# Designing a minibinder against a Sphingopyxis DUF736 protein

The target is a DUF736 domain-containing protein from Sphingopyxis.

Target sequence: MIIGTLTGSASHGFSGMIETVAYQAHITLESLPDFGGEDDPDWRILVGNPANEAEIGAGWNRTLAGHPYIEIMIDDPGLPAPLYAHLTQRLPDKRKYSIRWIRGDDGE

Starting binder sequence: MIVVQRKNGKIFILIKRRDKDGNLVIYVREFNADGTPVKNRIYIYVFDKDGYLIAAAYIDKDGKITPMRSFDWRRRVFINPKEVIIQ

Computed backbone of the complex, before any changes:
């Protein structure tokens, strides 16, 4: 289930809308430095503008059968449970990514 | 200790220190590839002796410290903003 669209790239980060029936937010993914921990996230996920932003989740660069994607987790008071999704490139525009909800549950 | 990382077309400068309680305090500056700063901030991350994130904040260009909510990746929980004291 597609619950939003992001624009960006690994070199610029990503931004766009997550839109479910109950939860609508403009989110940004920003690169994190390597802190040296095992399975540390590669991305932090923010909501709001720079003057009033809040971290609501994290992202990990993953590969499945040779295909790269970004696994994300968002946990915010406006959600009934932590939301897991995959970011996958939406060709032909190499900068457009779909937010694909993972569990098949239409969580709000 | 100072670490320079090039990642995703960005430049990160990490300054790692131990405080008197043994916590690992990491100051992070981020720059675009052209050398301009991203958000003009220094981020502070404080990890306890077990490697858990216990505080996060940023320093603006005027030196004001703003605590921030951040994600503790190892426990999979968010930490609330709390005051960070720079030694």
């Amino acid at each position: 289930m597609i619950i939003g669209t992001l624009t960006g790239s690994a070199s610029h980060g990503f931004s766009g809308m997550i839109e479910t029936v109950a939860y609508q937010a403009h989110i940004t993914l920003e690169s994190l430095p390597d802190f040296g921990g095992e399975d540390d996230p590669d991305w932090r996920i923010l909501v709001g503008n720079p003057a009033n932003e809040a971290e609501i989740g994290a992202g990990w660069n993953r590969t499945l059968a040779g295909h790269p994607y970004i696994e994300i987790m968002i946990d915010d008071p406006g959600l009934p449970a932590p939301l897991y999704a995959h970011l996958t490139q939406r060709l032909p525009d190499k900068r457009k990514y779909s937010i694909r909800w993972i569990r098949g549950d239409d969580g709000e | 200790m100072i670490v320079v990382q090039r990642k995703n077309g960005k430049i990160f400068i990490l300054i790692k220190r131990r405080d008197k309680d043994g916590n690992l305090v990491i100051y992070v500056r981020e720059f675009n590839a052209d050398g301009t700063p991203v958000k003009n901030r220094i981020y502070i991350y404080v990890f306890d002796k077990d490697g858990y994130l216990i505080a996060a904040a940023y320093i603006d260009k005027d030196g004001k410290i703003t605590p921030m909510r951040s994600f503790d990746w190892r426990r999979r929980v968010f930490i609330n903003p709390k005051e960070v004291i720079i030694q």

All structures and effects on binding here are computed, not measured.

## Variant 1: K39->E, R41->K

The loop edits K39->E and R41->K leave predicted binding about unchanged, so the starting design remains the incumbent, the best design so far. Binder K39 forms salt bridges with target E30 and E53 while lying near the like charge of target R44; glutamate holds no lasting contact. Binder K41 keeps arginine's salt bridge to target E53 and hydrogen bond to the target P50 backbone. The bridges from position 39 therefore seem dispensable here.

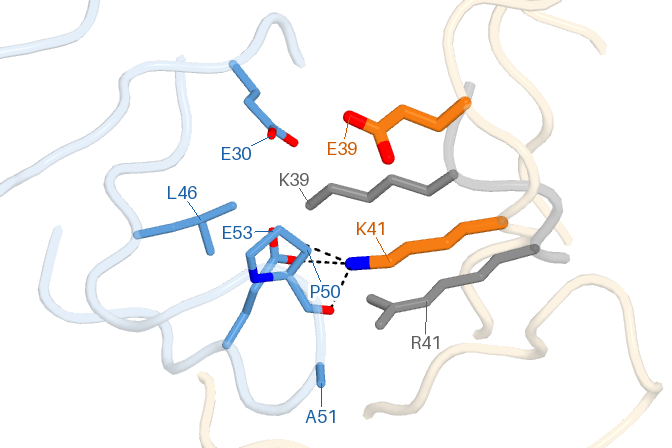
R41->K and K39->E near target E30, P50 and E53, with old side chains gray, new ones orange and target residues blue. Throughout, dashed lines are the polar contacts of just the one model drawn; the text follows the consensus of the predictions, so the two can differ.

## Variant 2: V28->P, F47->M

With V28->P and F47->M, the design comes out behind in the prediction. Binder V28 rests against target P33 and F35, and binder F47 against that same phenylalanine. Proline only grazes target P33, and methionine finds no stable partner. Lost nonpolar packing is a likely cause, though proline, lacking a backbone NH, may also disturb its strand.

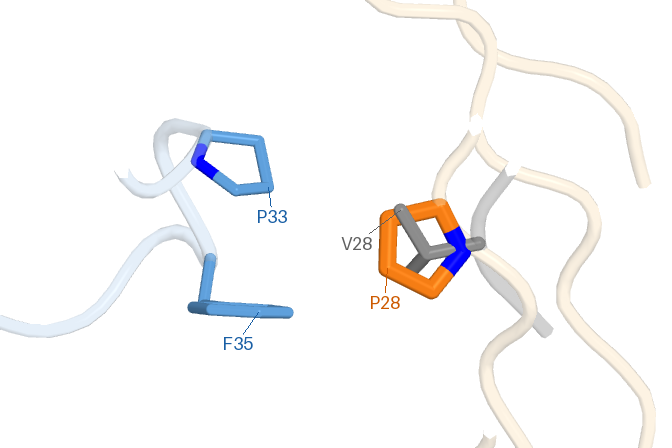
V28->P beside target P33 and F35.

## Variant 3: F12->I, F78->A

F12->I and F78->A are predicted to destabilize the complex. Binder F12 covers target S31, L32 and P33, whereas isoleucine reaches only the proline. Binder F78 lies across target E55, I56, G57 and D75, all of which alanine gives up. Both edits probably bury less surface, and their costs cannot be separated.

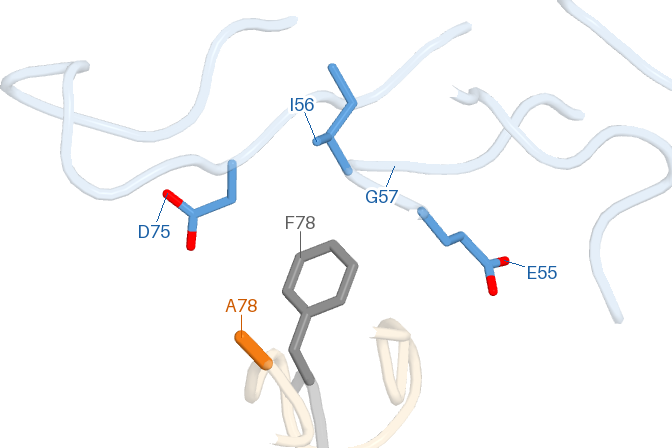
F78->A with target E55, I56, G57 and D75.

## Variant 4: F12->W, Y45->I, R69->M, S70->K

Predicted binding is far weaker after F12->W, Y45->I, R69->M and S70->K. In the incumbent, binder Y45 hydrogen-bonds to target R44, binder R69 to the backbone of target E55 and D75, and binder S70 to target E55. The variant cannot be placed reliably, so its contacts are unknown. Lost hydrogen bonds or crowding by tryptophan are only possibilities.

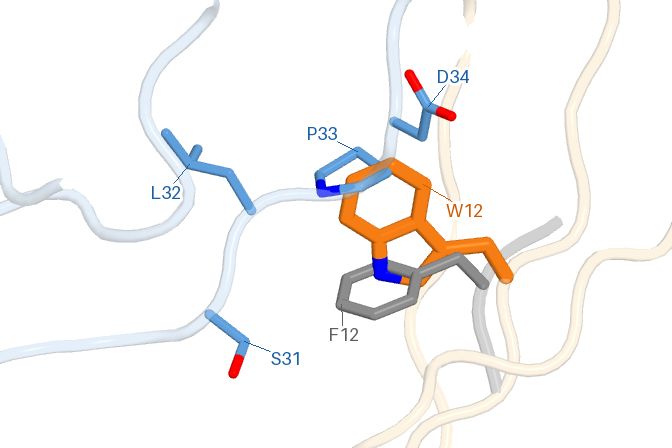
F12->W, overlaid on the incumbent's pose, near target S31, L32 and P33.

## Variant 5: V28->I, R41->F, Y45->T, R69->M

The combination of V28->I, R41->F, Y45->T and R69->M falls behind in the prediction. Binder I28 preserves valine's contacts. Binder F41 leans on target P50 but loses the salt bridge to target E53, while binder T45 still meets target F35 without bonding to target R44. Binder M69 pairs its backbone with target E55 and loses the bond to target D75. The loss of polar links plausibly outweighs the packing that remains.

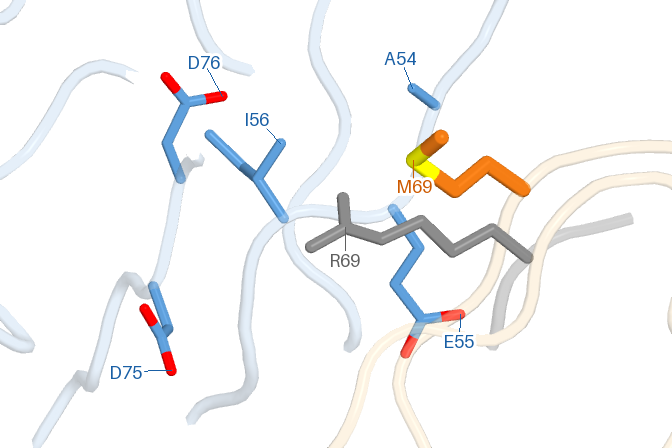
R69->M near target E55, D75 and D76.

## Variant 6: N8->L, F12->D, E30->M, F78->Y

The binder edits N8->L, F12->D, E30->M and F78->Y are predicted to destabilize the complex greatly. No dependable bound arrangement emerges. Leucine cannot reproduce the side-chain hydrogen bond from binder N8 to target S31, and aspartate puts a charge where binder F12 covers target L32 and P33. Either could matter, but no edit is isolated.

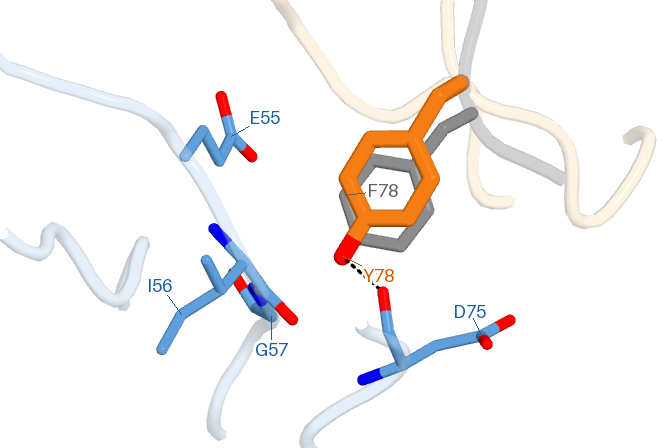
F78->Y with target E55, I56, G57 and D75.

## Variant 7: L14->T, K39->R

L14->T with K39->R gives weaker predicted binding. Binder T14 still contacts target P33, and binder R39 retains the salt bridges to target E30 and E53, so the direct contacts explain little. Packing on target F35, G57 and A58 thins elsewhere, which may reflect a shift in fit.

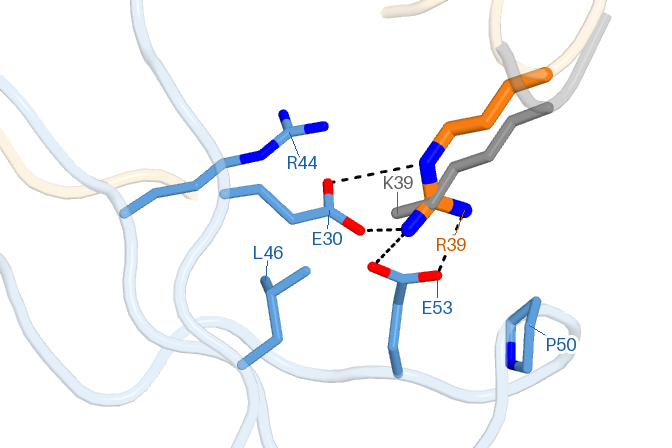
K39->R among target E30, R44 and E53.

## Variant 8: V4->I, S70->V

V4->I and S70->V come out ahead in the prediction, and both enter the new incumbent. Binder position 4 has no persistent target contact before or after. At binder position 70, a hydrogen bond to target E55 gives way to a glancing touch. The contacts do not explain the gain; one possibility is that valine, which favors strand geometry, steadies this strand.

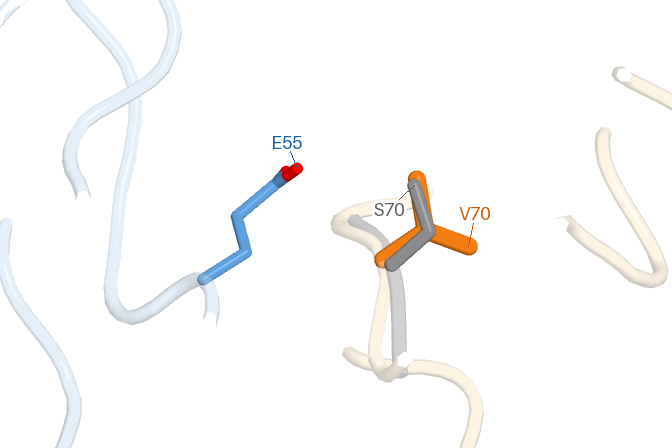
S70->V beside target E55.

## Variant 9: L14->N, V70->A

Against the new incumbent, L14->N and V70->A weaken predicted binding. Binder L14 sits against target P33, whereas asparagine only skims target P33 and D34. Binder A70, like valine, hardly meets target E55. A polar amide probably suits the proline ring poorly, and alanine may support the strand less well. A new salt bridge from binder R69 to target D76 does not compensate.

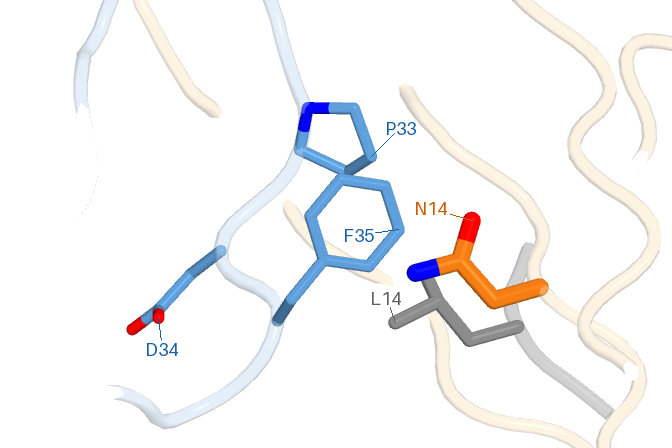
L14->N near target P33, D34 and F35.

## Variant 10: Q5->Y, K7->F, V28->L, F71->R

Q5->Y, K7->F, V28->L and F71->R put the design far behind in the prediction. In the incumbent, binder Q5 and K7 hydrogen-bond to the backbone of target D34 and L32, respectively, and the lysine pairs with target D42. Binder V28 contacts target P33 and F35, and binder F71 covers target A58 and M73. The variant's placement is too uncertain to read, but disturbing both regions at once could explain the large loss.

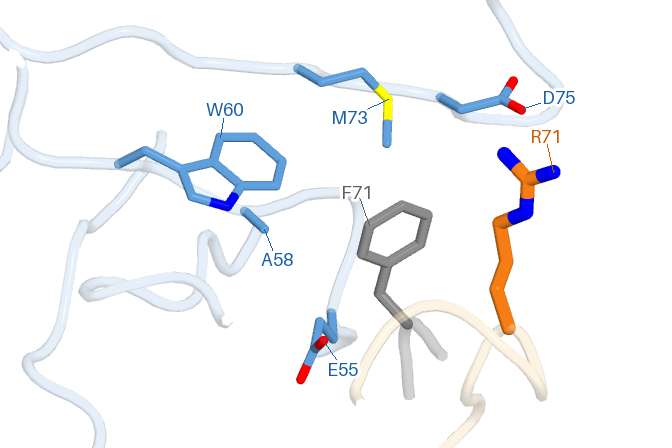
F71->R, superimposed on the incumbent's pose, near target E55, A58 and M73.

## Variant 11: K7->F, K10->L, Y43->N, F71->I

Together, K7->F, K10->L, Y43->N and F71->I are predicted to destabilize the complex. Binder F7 loses lysine's bonds to target L32 and D42, and binder N43 loses tyrosine's hydrogen bond and packing with target R44. Binder position 10 stays marginal. Binder I71 keeps the backbone bond to target E55 but shifts its packing from target A58 and M73 to E55, I56 and G57. The missing polar links are plausible contributors.

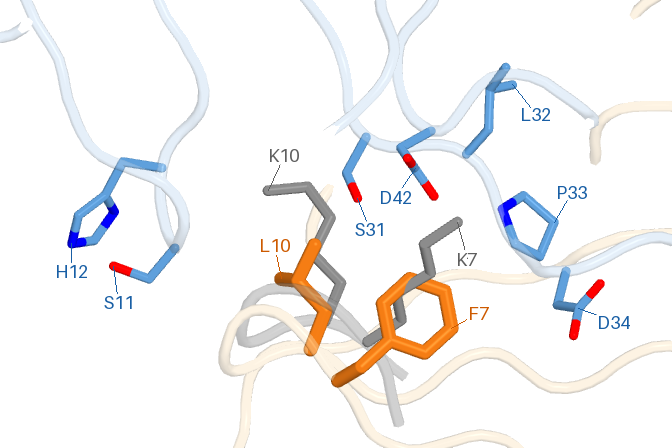
K7->F and K10->L near target S11, L32, D34 and D42.

## Variant 12: K7->P, R41->E

Predicted binding becomes much weaker with K7->P and R41->E. Neither new residue holds on to the target, so the salt bridges from these positions to target D42 and E53 vanish, along with their bonds to the backbone of target L32 and P50. Binder Q5 and N8 also lose their hydrogen bonds. Proline may distort its strand, while glutamate is probably unwelcome near target E53.

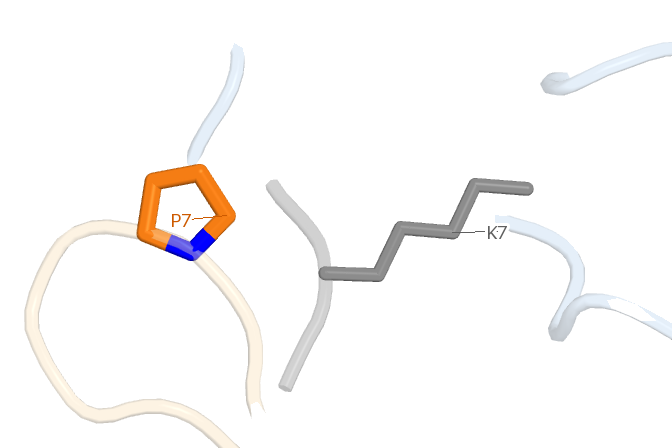
K7->P, with the old binder laid onto the new pose and no target residue near enough to draw.

## Variant 13: V77->R, F78->T

V77->R and F78->T are predicted to stabilize the complex, and this variant becomes the incumbent. Binder R77 just reaches target D75, where valine had no regular contact. Binder T78 keeps phenylalanine's packing against target I56 and D75, drops that against target E55, and hydrogen-bonds to the aspartate through both backbone and side chain. Binder Y43 and Y45 gain bonds to target E53 and E55, respectively.

Compare alanine in variant 3, which loses the contacts and adds none of its own. A small residue at binder position 78 seems workable if it still engages target D75, although the neighboring arginine may share the credit.

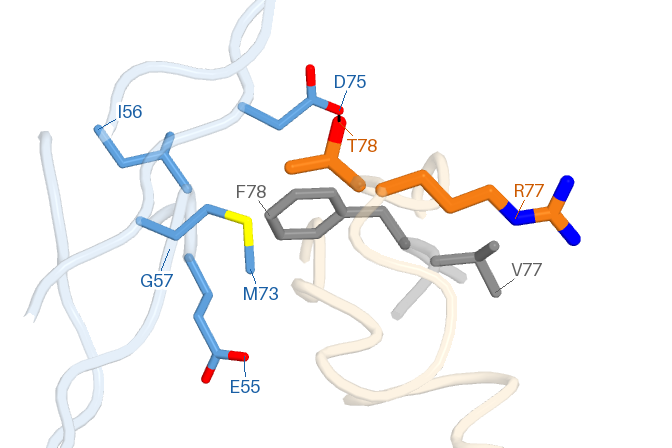
F78->T and V77->R near target I56 and D75.

## Variant 14: K39->V, M68->R

The pair K39->V and M68->R trails the incumbent in the prediction. Binder V39 gives up the salt bridges to target E30 and E53. Binder R68 trades methionine's packing on target A54 for bridges to target E53 and E55, but approaches positive target R44, and binder F71 loses its backbone bond to target E55. Since variant 1 tolerates losing the bridges from position 39, suspicion leans toward the arginine.

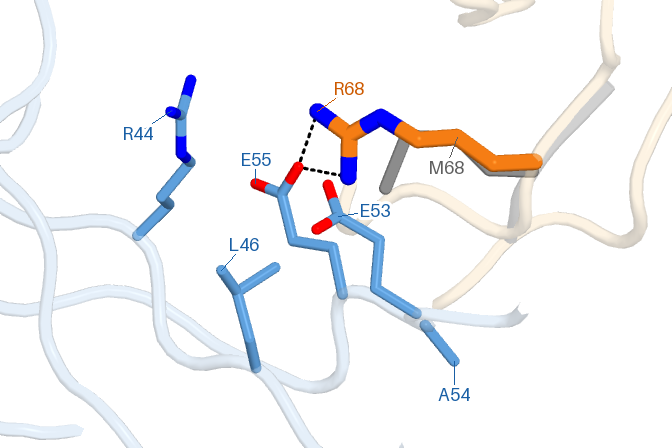
M68->R among target R44, E53, A54 and E55.

## Variant 15: Y45->E, Y58->N

Y45->E and Y58->N lead to weaker predicted binding. Binder Y45 hydrogen-bonds to both target R44 and E55. Glutamate keeps the packing on target F35 and pairs with the arginine, but sits close to negative target E55. A neutral hydroxyl may better suit these mixed charges. Binder position 58 also switches its hydrogen bond from the target A51 backbone to target E53, which could contribute.

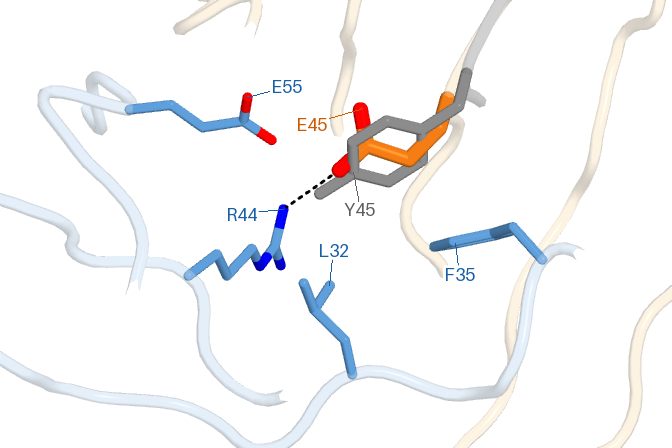
Y45->E with target F35, R44 and E55.

## Variant 16: V70->I, F71->M

V70->I and F71->M come out far behind in the prediction. Binder position 70 still only brushes target E55. In this incumbent, binder F71 spreads over target E55 through A58, M73 and D75, and its backbone bonds to the glutamate. Methionine retains only the packing on target G57 and M73, and binder W73 loses contacts with target D40 and W60. A flexible chain probably replaces the broad ring poorly, though isoleucine may add to the loss.

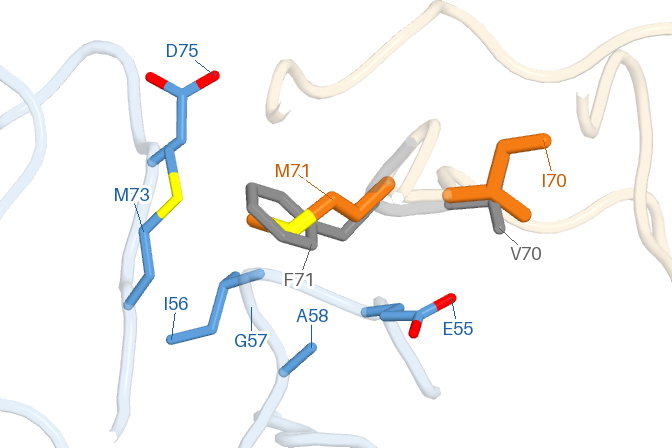
F71->M and V70->I near target E55, G57 and M73.

## Variant 17: M68->S, F71->H

M68->S with F71->H is predicted to destabilize the complex. Binder S68 loses methionine's contact with target A54. Binder H71 keeps only target M73 from phenylalanine's wide footprint and lacks the backbone bond to target E55. A smaller, more polar ring appears insufficient, although the serine confounds the comparison.

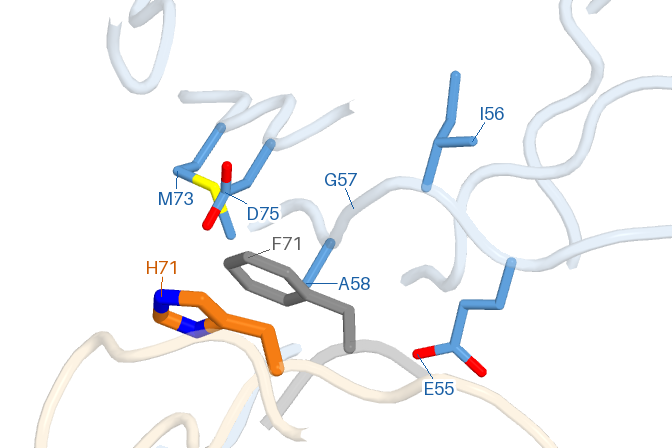
F71->H with target E55, I56, A58 and M73.

## Variant 18: M68->L, V70->R

After M68->L and V70->R, predicted binding is far weaker. Binder L68 leaves target A54, and both new side chains merely graze target E55. Binder Y43, Y45 and Y58 lose their hydrogen bonds to target E53, E55 and A51, respectively. The damage may therefore be indirect, spreading through the binder's tyrosines.

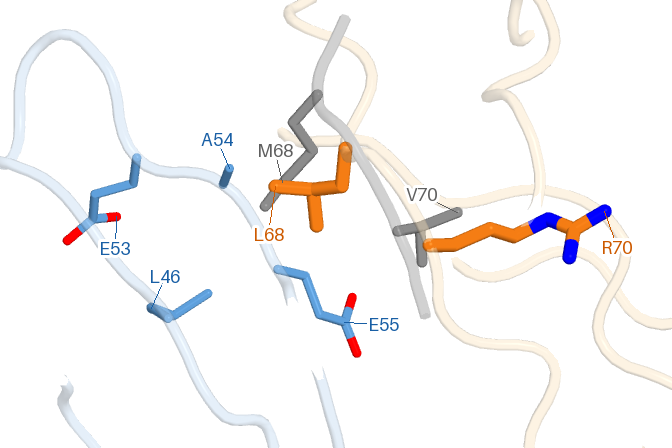
M68->L and V70->R near target E53, A54 and E55.

## Variant 19: I4->V, E30->V, M68->V, Q87->R

The binder edits I4->V, E30->V, M68->V and Q87->R strengthen predicted binding, and all are kept. Binder position 4 returns to its starting residue and, like position 87, makes no sustained target contact. Replacing binder E30 removes a like-charge approach to target E30 at the price of a salt bridge to target R44. Binder V68 rests on target E53 instead of A54. Relieved repulsion, new packing and a more positive binder facing an acidic target could each help.

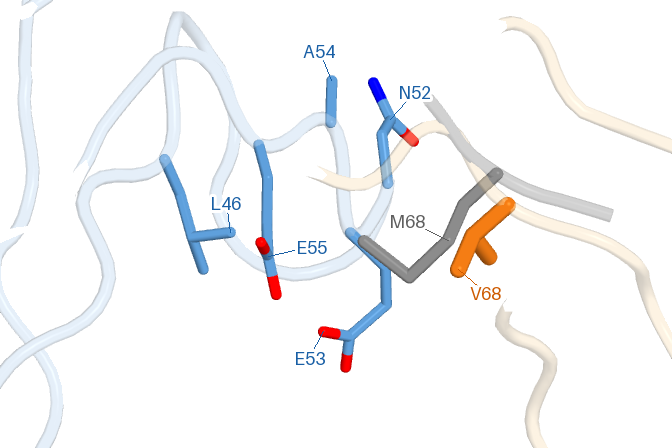
M68->V beside target E53, A54 and E55.

## The resulting design

Variant 19 is the overall best, far ahead of the start in the prediction and with a confidently modelled interface. It carries E30->V, M68->V, S70->V, V77->R, F78->T and Q87->R.

Final binder sequence: MIVVQRKNGKIFILIKRRDKDGNLVIYVRVFNADGTPVKNRIYIYVFDKDGYLIAAAYIDKDGKITPVRVFDWRRRRTINPKEVIIR

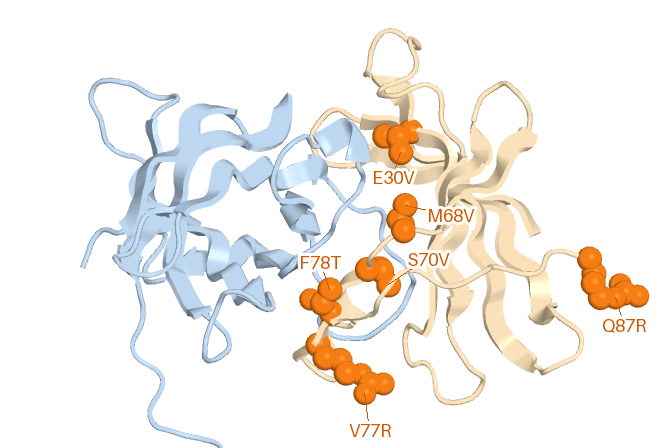
The whole final complex, with the target pale blue, the binder pale orange and side chains that differ from the start as orange spheres.

## What this target wants from a binder

Every variant combines edits, so preferences at single positions are inferences. Around the target loop from L32 to F35, the predictions favor nonpolar and aromatic cover from binder F12, L14, I26, V28, Y45 and F47. Binder Q5, K7 and N8 border this patch with hydrogen bonds, and the lysine also pairs with target D42.

Across target E55 to A58 and M73, they favor phenylalanine at binder position 71, with valines at 68 and 70. Nearby, binder W73 reaches target F35 and W60, and the hydroxyl-bearing binder T78 engages target D75. Target E53 is best matched by arginine or lysine at binder position 41 and a neutral hydrogen-bond donor, tyrosine, at 43.

The predictions disfavor variants that put proline in the contacting strands, polar residues at binder positions 12 and 14, acids at 41 or 45, long positive side chains at 68 or 70, or any tested substitute for binder K7 or F71. They tend to favor preserved packing and backbone hydrogen bonds over an added salt bridge, especially one that brings a like charge close.